Designing a minibinder against the ribonuclease P protein component

The target is the protein component of ribonuclease P, the enzyme that trims the 5′ ends of precursor tRNAs, from Myxococcia. The site is a stretch of β-sheet with its flanking helices and loops, where hydrophobic side chains lie among several basic ones.

Target sequence: MPRASGTTGAPSDQPQRFRRGDRLKKRYEFKQAQLSGRRIHTPHFLIVVQPNALQNTRLGITVTKKVGTAVQRNRIKRVVREVFRRNRQLFPLSHDLVFIAKRGATDIDYGSLLSEVQRAAKKLRPEARR

Starting binder, 66 residues: QNFVLLAMPGEWDGEPVIYFLVLRQYADEFLRLKGDDARAIPAFTDEDGNRVVLIMARPSAEEAAQ

Computed backbone of the complex, before any changes:
């Protein structure tokens, strides 16, 4: 139970310093994502898709003030979050996604957005297979 | 009137961020000015035909204090 003597330094100190390689790898992957991303247009959204080095897919949402009031914009974000949360099978694994609402998106509802995403699924998951 | 065509509030993985639409030729300079608080998303063509980069950034302490 006692630790090794203080003069022999724990090996864990050396591995912790080498963990900086993970951060450097992370910066490299960020640069790669900037070069390899995809854009997918649906009637009401532009979806920017890029791979990440994580196990989870992450979601970003932005709605310009030109689309509607704060209440309308918050509703749009809720609809996007719900379609994403309830339909994960339509989205690629290990990717970052940003939904950018187009000017006509003011009154989008869950069913309409789901249909748009379903029609875009082949573009969202091109390598998932057939 | 500068490199930024549009600043849009939004969210990223549940956290508030600002998205900036920046002309492609100025994106590298904009990213240098923002430092580690920003990341870029691939270049694309907007509705007006401009080549742009979407950049998300954490709100500054001053912006968050508003």
């Amino acid at each position: 139970m006692p630790r090794a003597s203080g003069t022999t330094g724990a090996p864990s100190d050396q591995p912790q310093r080498f963990r900086r390689g993970d951060r450097l790898k992370k910066r490299y992957e960020f640069k790669q994502a900037q070069l390899s991303g995809r854009r997918i247009h649906t009637p009401h959204f532009l979806i920017v898709v890029q791979p990440n080095a994580l196990q989870n897919t992450r979601l970003g949402i932005t709605v310009t003030k030109k689309v509607g009031t704060a209440v309308q914009r918050n509703r749009i974000k809720r609809v996007v979050r719900e379609v994403f949360r309830r339909n994960r099978q339509l989205f690629p694994l290990s990717h970052d996604l940003v939904f950018i609402a187009k000017r006509g998106a003011t009154d989008i509802d869950y069913g309409s957005l789901l249909s748009e995403v379903q029609r875009a699924a082949k573009k969202l998951r091109p390598e998932a297979r057939r | 009137q500068n490199f930024v065509l549009l600043a849009m509030p939004g969210e990223w993985d549940g956290e508030p961020v600002i998205y900036f639409l920046v002309l492609r030729q100025y994106a590298d300079e904009f990213l240098r000015l923002k430092g580690d608080d920003a990341r870029a998303i691939p270049a694309f063509t907007d509705e007006d035909g401009n080549r742009v980069v979407l950049i998300m950034a954490r709100p500054s302490a001053e912006e968050a204090a508003q």

All structures and binding outcomes here are computed by a model, and none is measured. At the start, the binder's first strand pairs with the target strand spanning R58 to T62, while its other strands reach target L46, V48, V98 and I100. Each candidate is made from the running best, initially the starting binder, and compared with it. Edits always name binder residues and are carried forward only where stated.

1. E11R changes a first-strand glutamate that pairs backbones with target I61, rests against it and forms a salt bridge with target R81. The candidate ranks far worse. The model cannot place it reliably, plausibly because the new positive charge repels R81.

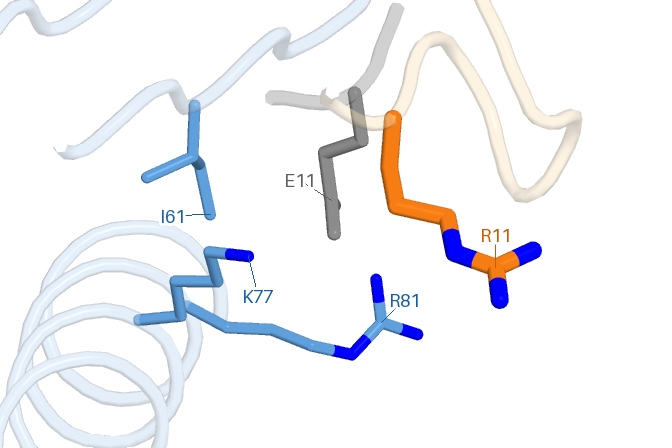
E11R near target I61, K77 and R81, with the old side chain gray, the new one orange and target residues blue. In every panel, a dashed line is a polar contact in that particular model; only those that persist from model to model count as bonds in the text.

2. W12K+Y19I+I41H edits three strands. W12 lies against target R58, L59, G60, D96 and V98, Y19 against target T62 and V98, and I41 against target V48, Q50 and V98. By the model, this candidate is far less likely to bind. No dependable complex emerges. Losing hydrophobic cover around target V98 may be responsible, but no single edit can be blamed.

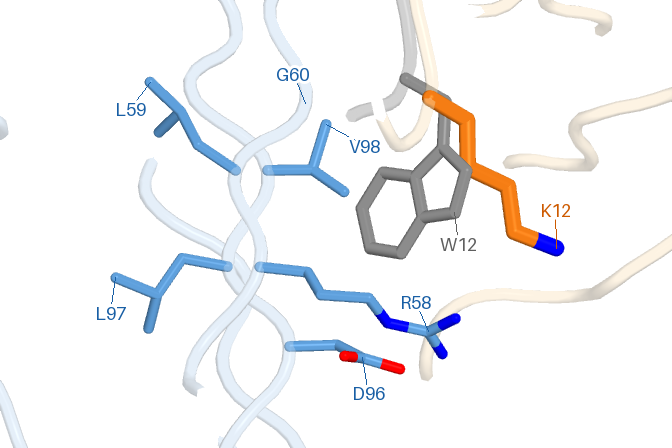
W12K, laid onto the earlier design's pose, beside target R58, L59, G60, D96 and V98.

3. Y19W enlarges the second-strand ring that contacts target T62 and V98. The result is a poorer predicted binder. Tryptophan keeps both contacts and adds a hydrogen bond to the backbone of target I61, while binder R39 gains contact with target L24. These gains do not explain the decline, though the larger ring may fit less comfortably.

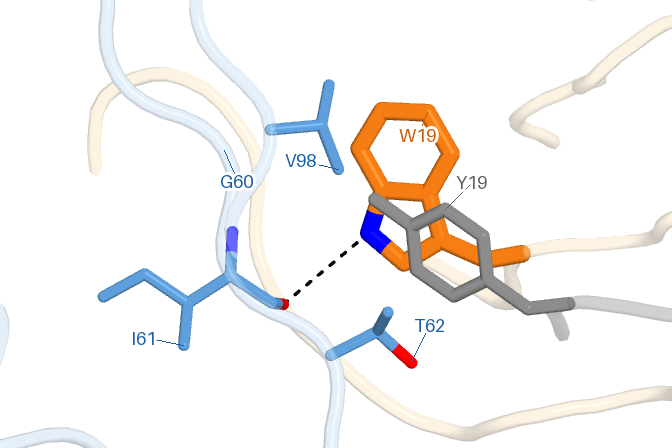
Y19W with target G60, I61, T62 and V98.

4. T45Y replaces a third-strand threonine that only grazes target R39. Predicted binding is about the same. Tyrosine makes equally marginal contact, so its extra surface appears to go unused.

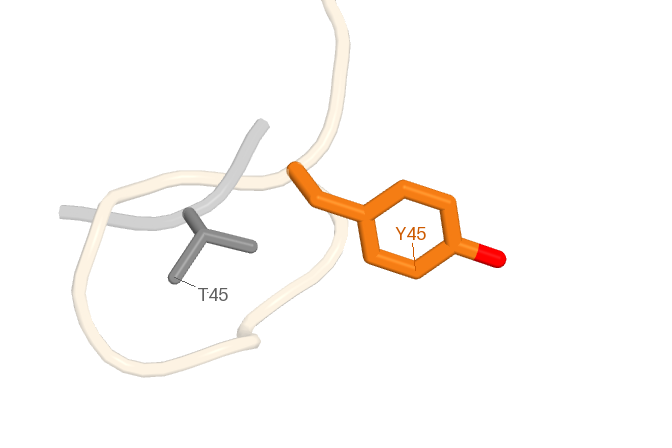
T45Y, with no target residue near enough to draw.

5. E11D shortens the acidic side chain that meets target I61 and R81. This candidate is predicted to bind more weakly. The backbone hydrogen bond and salt bridge survive, but packing against I61 is lost and the binder shifts. Charge alone seems insufficient: glutamate's extra methylene probably lets it serve both partners.

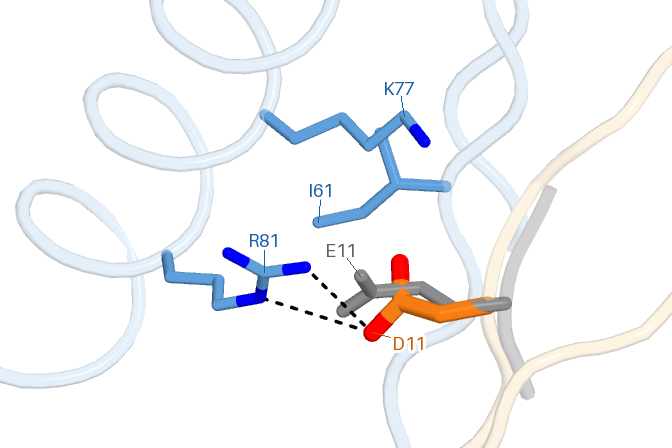
E11D with target I61, K77 and R81.

6. W12Y puts a smaller, hydroxyl-bearing ring where tryptophan covers target R58 to G60, D96 and V98. The ranking hardly moves. Tyrosine touches R58 and D96 and hydrogen-bonds to the latter. Binder D13 gains a salt bridge with target R58, and binder R39 no longer sits near that like charge. These polar gains may offset the reduced packing.

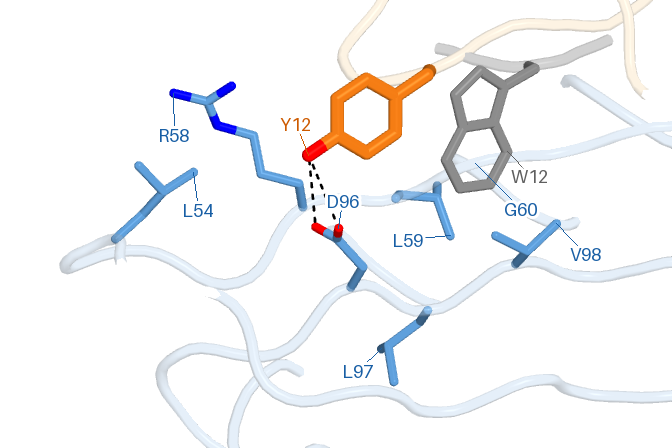
W12Y with target R58, L59, G60, D96 and V98.

7. E11Q keeps the length but removes the charge of the residue contacting target I61 and R81. It ranks worse. Glutamine retains the backbone pairing, leans on target K77 instead of I61 and offers R81 only a hydrogen bond. A new salt bridge from binder D28 to target R27 does not make up the difference. Together, the variants at position 11 suggest that both charge and reach matter.

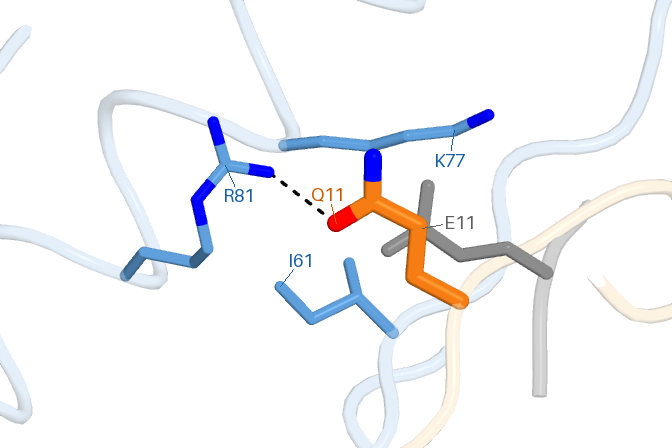
E11Q with target I61, K77 and R81.

8. Y19N swaps the ring lying on target T62 and V98 for a small amide. The candidate is predicted to bind far worse. Its placement is too uncertain to assign contacts, but asparagine is probably too short and polar to cover the valine.

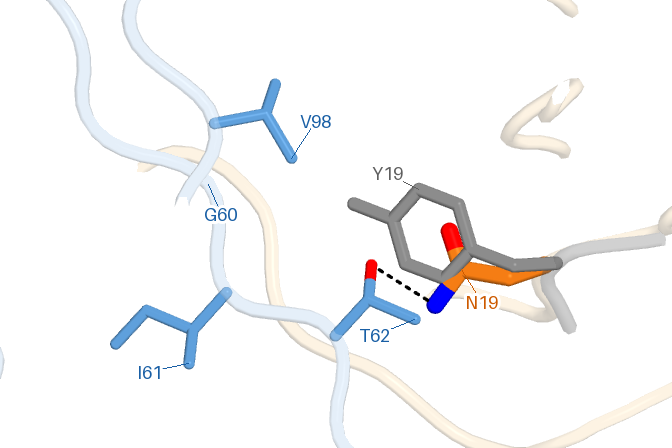
Y19N with target G60, I61, T62 and V98.

9. A40L extends a third-strand alanine that just brushes target F30. Binding is about as likely as before, by the model. Leucine settles against F30 and binder P42 gains contact with target V48, suggesting that extra hydrophobic contact here is worth little.

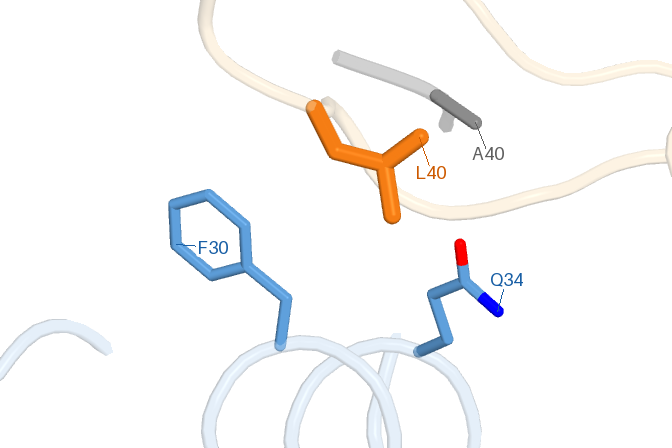
A40L with target F30 and Q34.

10. P42A removes a third-strand proline that sits against target G37 and Q50. The candidate ranks better and becomes the running best. Alanine only skims target L35, G37, V48 and Q50. The binder shifts, bringing its L54 onto target V48 and taking its M8 off target T64. Proline restricts the backbone and lacks an amide hydrogen, so removing it may let the strand settle more favorably.

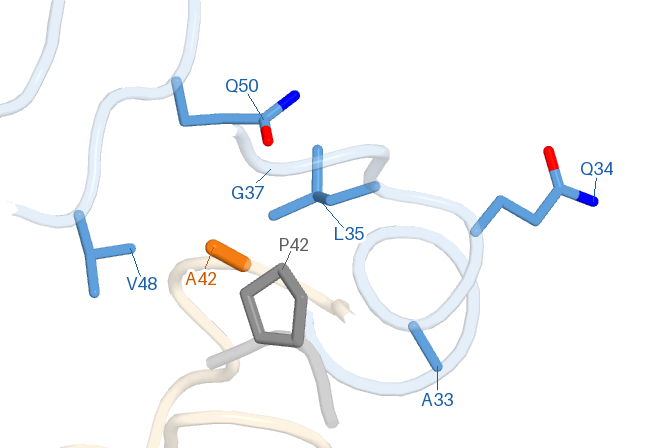
P42A with target L35, G37, V48 and Q50.

11. W12F trims the ring contacting target R58, L59, G60, D96 and V98. This candidate is predicted to bind more tightly, and the edit joins P42A in the running best. Phenylalanine keeps all those partners except V98. In the shifted pose, binder M8, E11 and D13 gain packing against target T64, R81 and R58, respectively. Binder F44 and L54 leave target V48, and binder T45 loses a backbone hydrogen bond to target R39. A compact ring without tyrosine's hydroxyl may seat the first strand more closely.

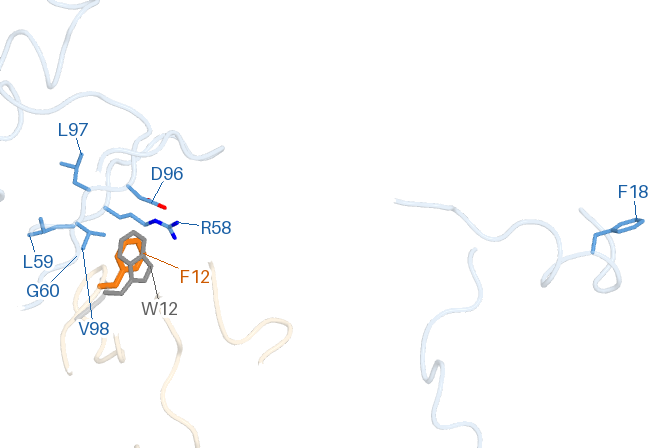
W12F with target R58, L59, G60, D96 and V98.

12. E47D shortens a loop glutamate that has no lasting contact with the target. By the model, binding becomes less likely. Aspartate finds no steady partner either, but the pose shifts, and binder M8 and E11 lose their packing against target T64 and R81. The local contacts do not explain why.

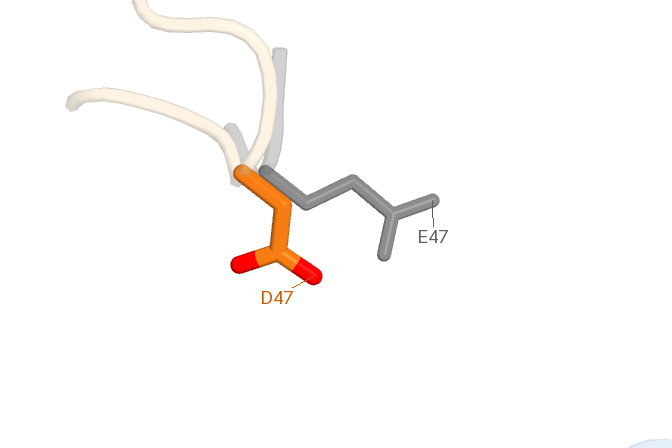
E47D, with the old binder laid onto the new pose and no target residue near enough to draw.

13. A40P stiffens the backbone where alanine now rests on target L35. The candidate ranks about level with the running best. Proline keeps that contact, while binder E11 loses packing against target R81. Proline appears to be tolerated at this point in the strand.

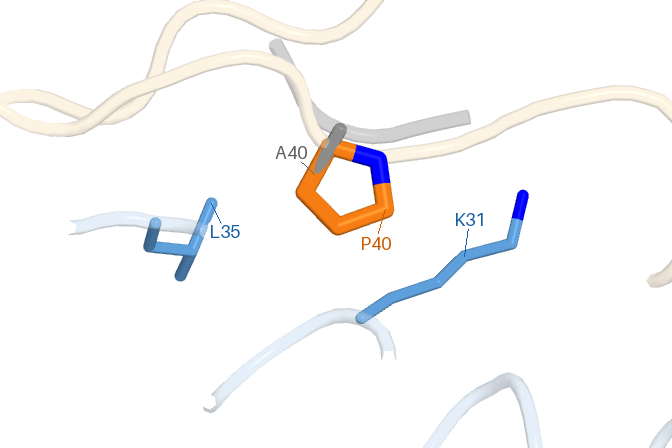
A40P with target K31 and L35.

14. D36P+A40P+I41L changes a loop aspartate with no steady target partner, the alanine on target L35 and the isoleucine on target V48. The combination is a better predicted binder, and all three edits enter the running best. P36 still lacks a partner, P40 meets target Q34, and L41 makes a backbone hydrogen bond to target Q50. Binder E11 again loses packing against target R81. The prolines may help hold the third strand in a useful shape. A40P alone changes little, so the gain probably involves at least one of the others, but neither is isolated.

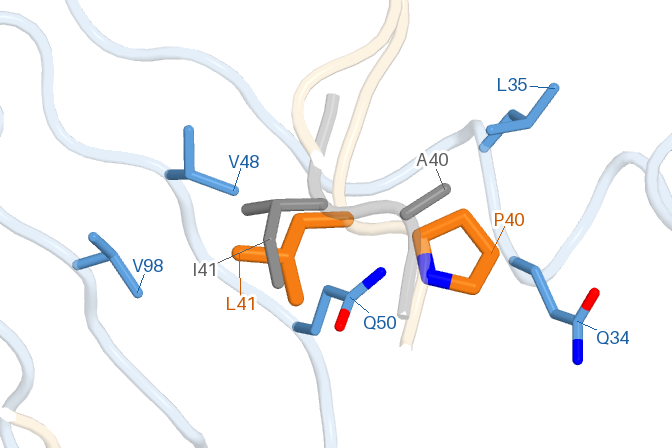
I41L and A40P with target Q34, L35, V48, Q50 and V98.

15. D13E lengthens a loop residue that lies against target R58 and pairs backbones with target L59. Predicted binding is essentially unchanged. Glutamate keeps both contacts and adds a hydrogen bond to the L59 backbone, while contacts around target G37 and V48 rearrange. Either acid can supply the backbone pairing, which may explain the tolerance.

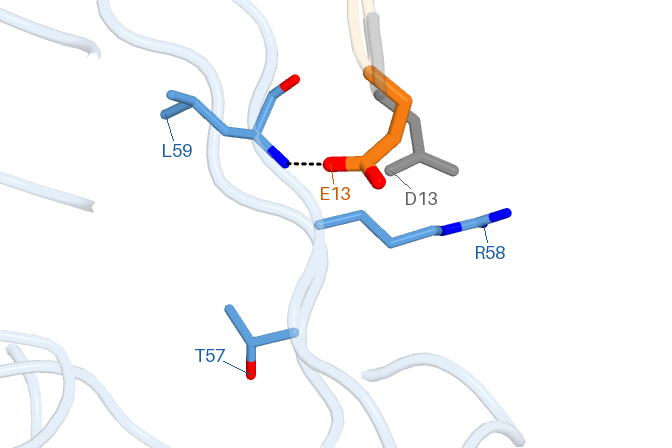
D13E with target T57, R58 and L59.

16. D28E extends a first-helix aspartate that scarcely reaches target Y28. It ranks much the same. Glutamate lies against target F30, and as with A40L, reaching that ring seems to add little.

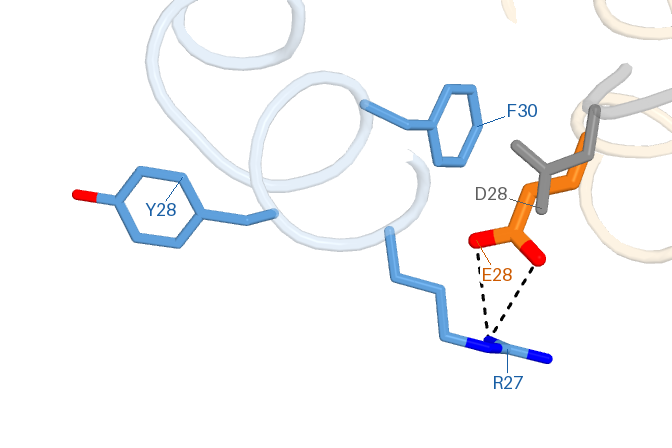
D28E with target R27, Y28 and F30.

17. R24K exchanges basic residues at a first-helix position without sustained target contact. The candidate is a comparable predicted binder. Lysine also stays unengaged, consistent with a conservative edit outside the interface.

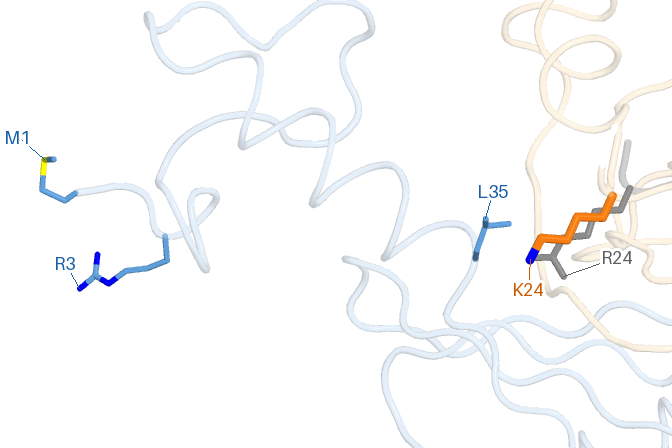
R24K with target M1, R3 and L35.

18. Y19F+E47D+A64L alters the ring on target T62 and V98, the loop glutamate now salt-bridged to target R103, and a second-helix alanine with no regular partner. The model finds it about equally likely to bind. F19 keeps the ring's contacts, D47 pairs with target R39, and L64 stays unengaged. As the pose shifts, binder T45 and L54 gain contacts, while binder R39 leaves target Q50, R58 and D96. The tyrosine hydroxyl may be dispensable, though opposing effects could be cancelling.

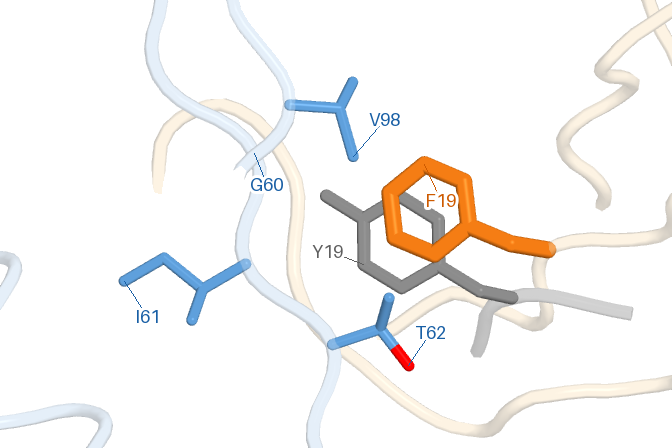
Y19F with target G60, I61, T62 and V98.

The best design overall is candidate 14, which carries W12F+D36P+A40P+I41L+P42A. It ranks far better than the starting binder, and its interface is confidently predicted.

Final sequence: QNFVLLAMPGEFDGEPVIYFLVLRQYADEFLRLKGPDARPLAAFTDEDGNRVVLIMARPSAEEAAQ

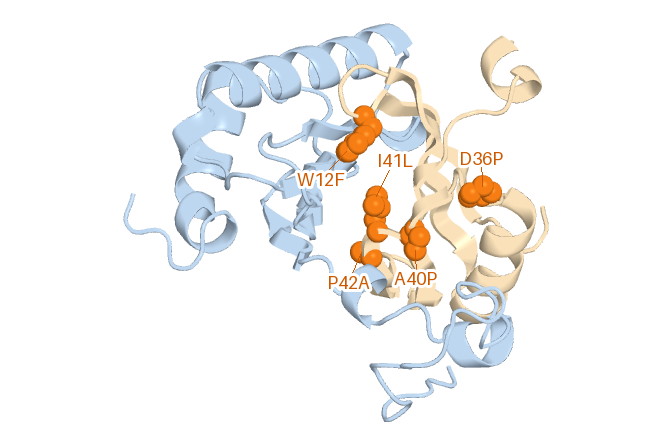
The final complex, with the target pale blue, the binder pale orange and side chains that differ from the start as orange spheres.

Against this target, the predictions favor a binder whose first strand and following loop hydrogen-bond through their backbone to target L59, I61 and T62. Binder position 11 does best with glutamate, which reaches target R81 while lying against target I61. Positions 12 and 19 favor single aromatic rings: phenylalanine at 12, over target R58 to G60 and D96, and tyrosine or perhaps phenylalanine at 19, over target T62 and V98.

On the third strand, the model prefers alanine to proline at 42, beside target V48, and favors P40 and L41 as a set with loop residue P36. Binder F44 on target R39 and L46, binder L54 on target I100, and salt bridges from binder R39 and E47 to target D96 and R103 round out the interface, though of these only E47 is varied. The predictions argue against reversing, removing or shortening the acid at 11, placing a small polar residue or tryptophan at 19, and shortening E47 on its own. Extra contact with target F30 brings no predicted benefit.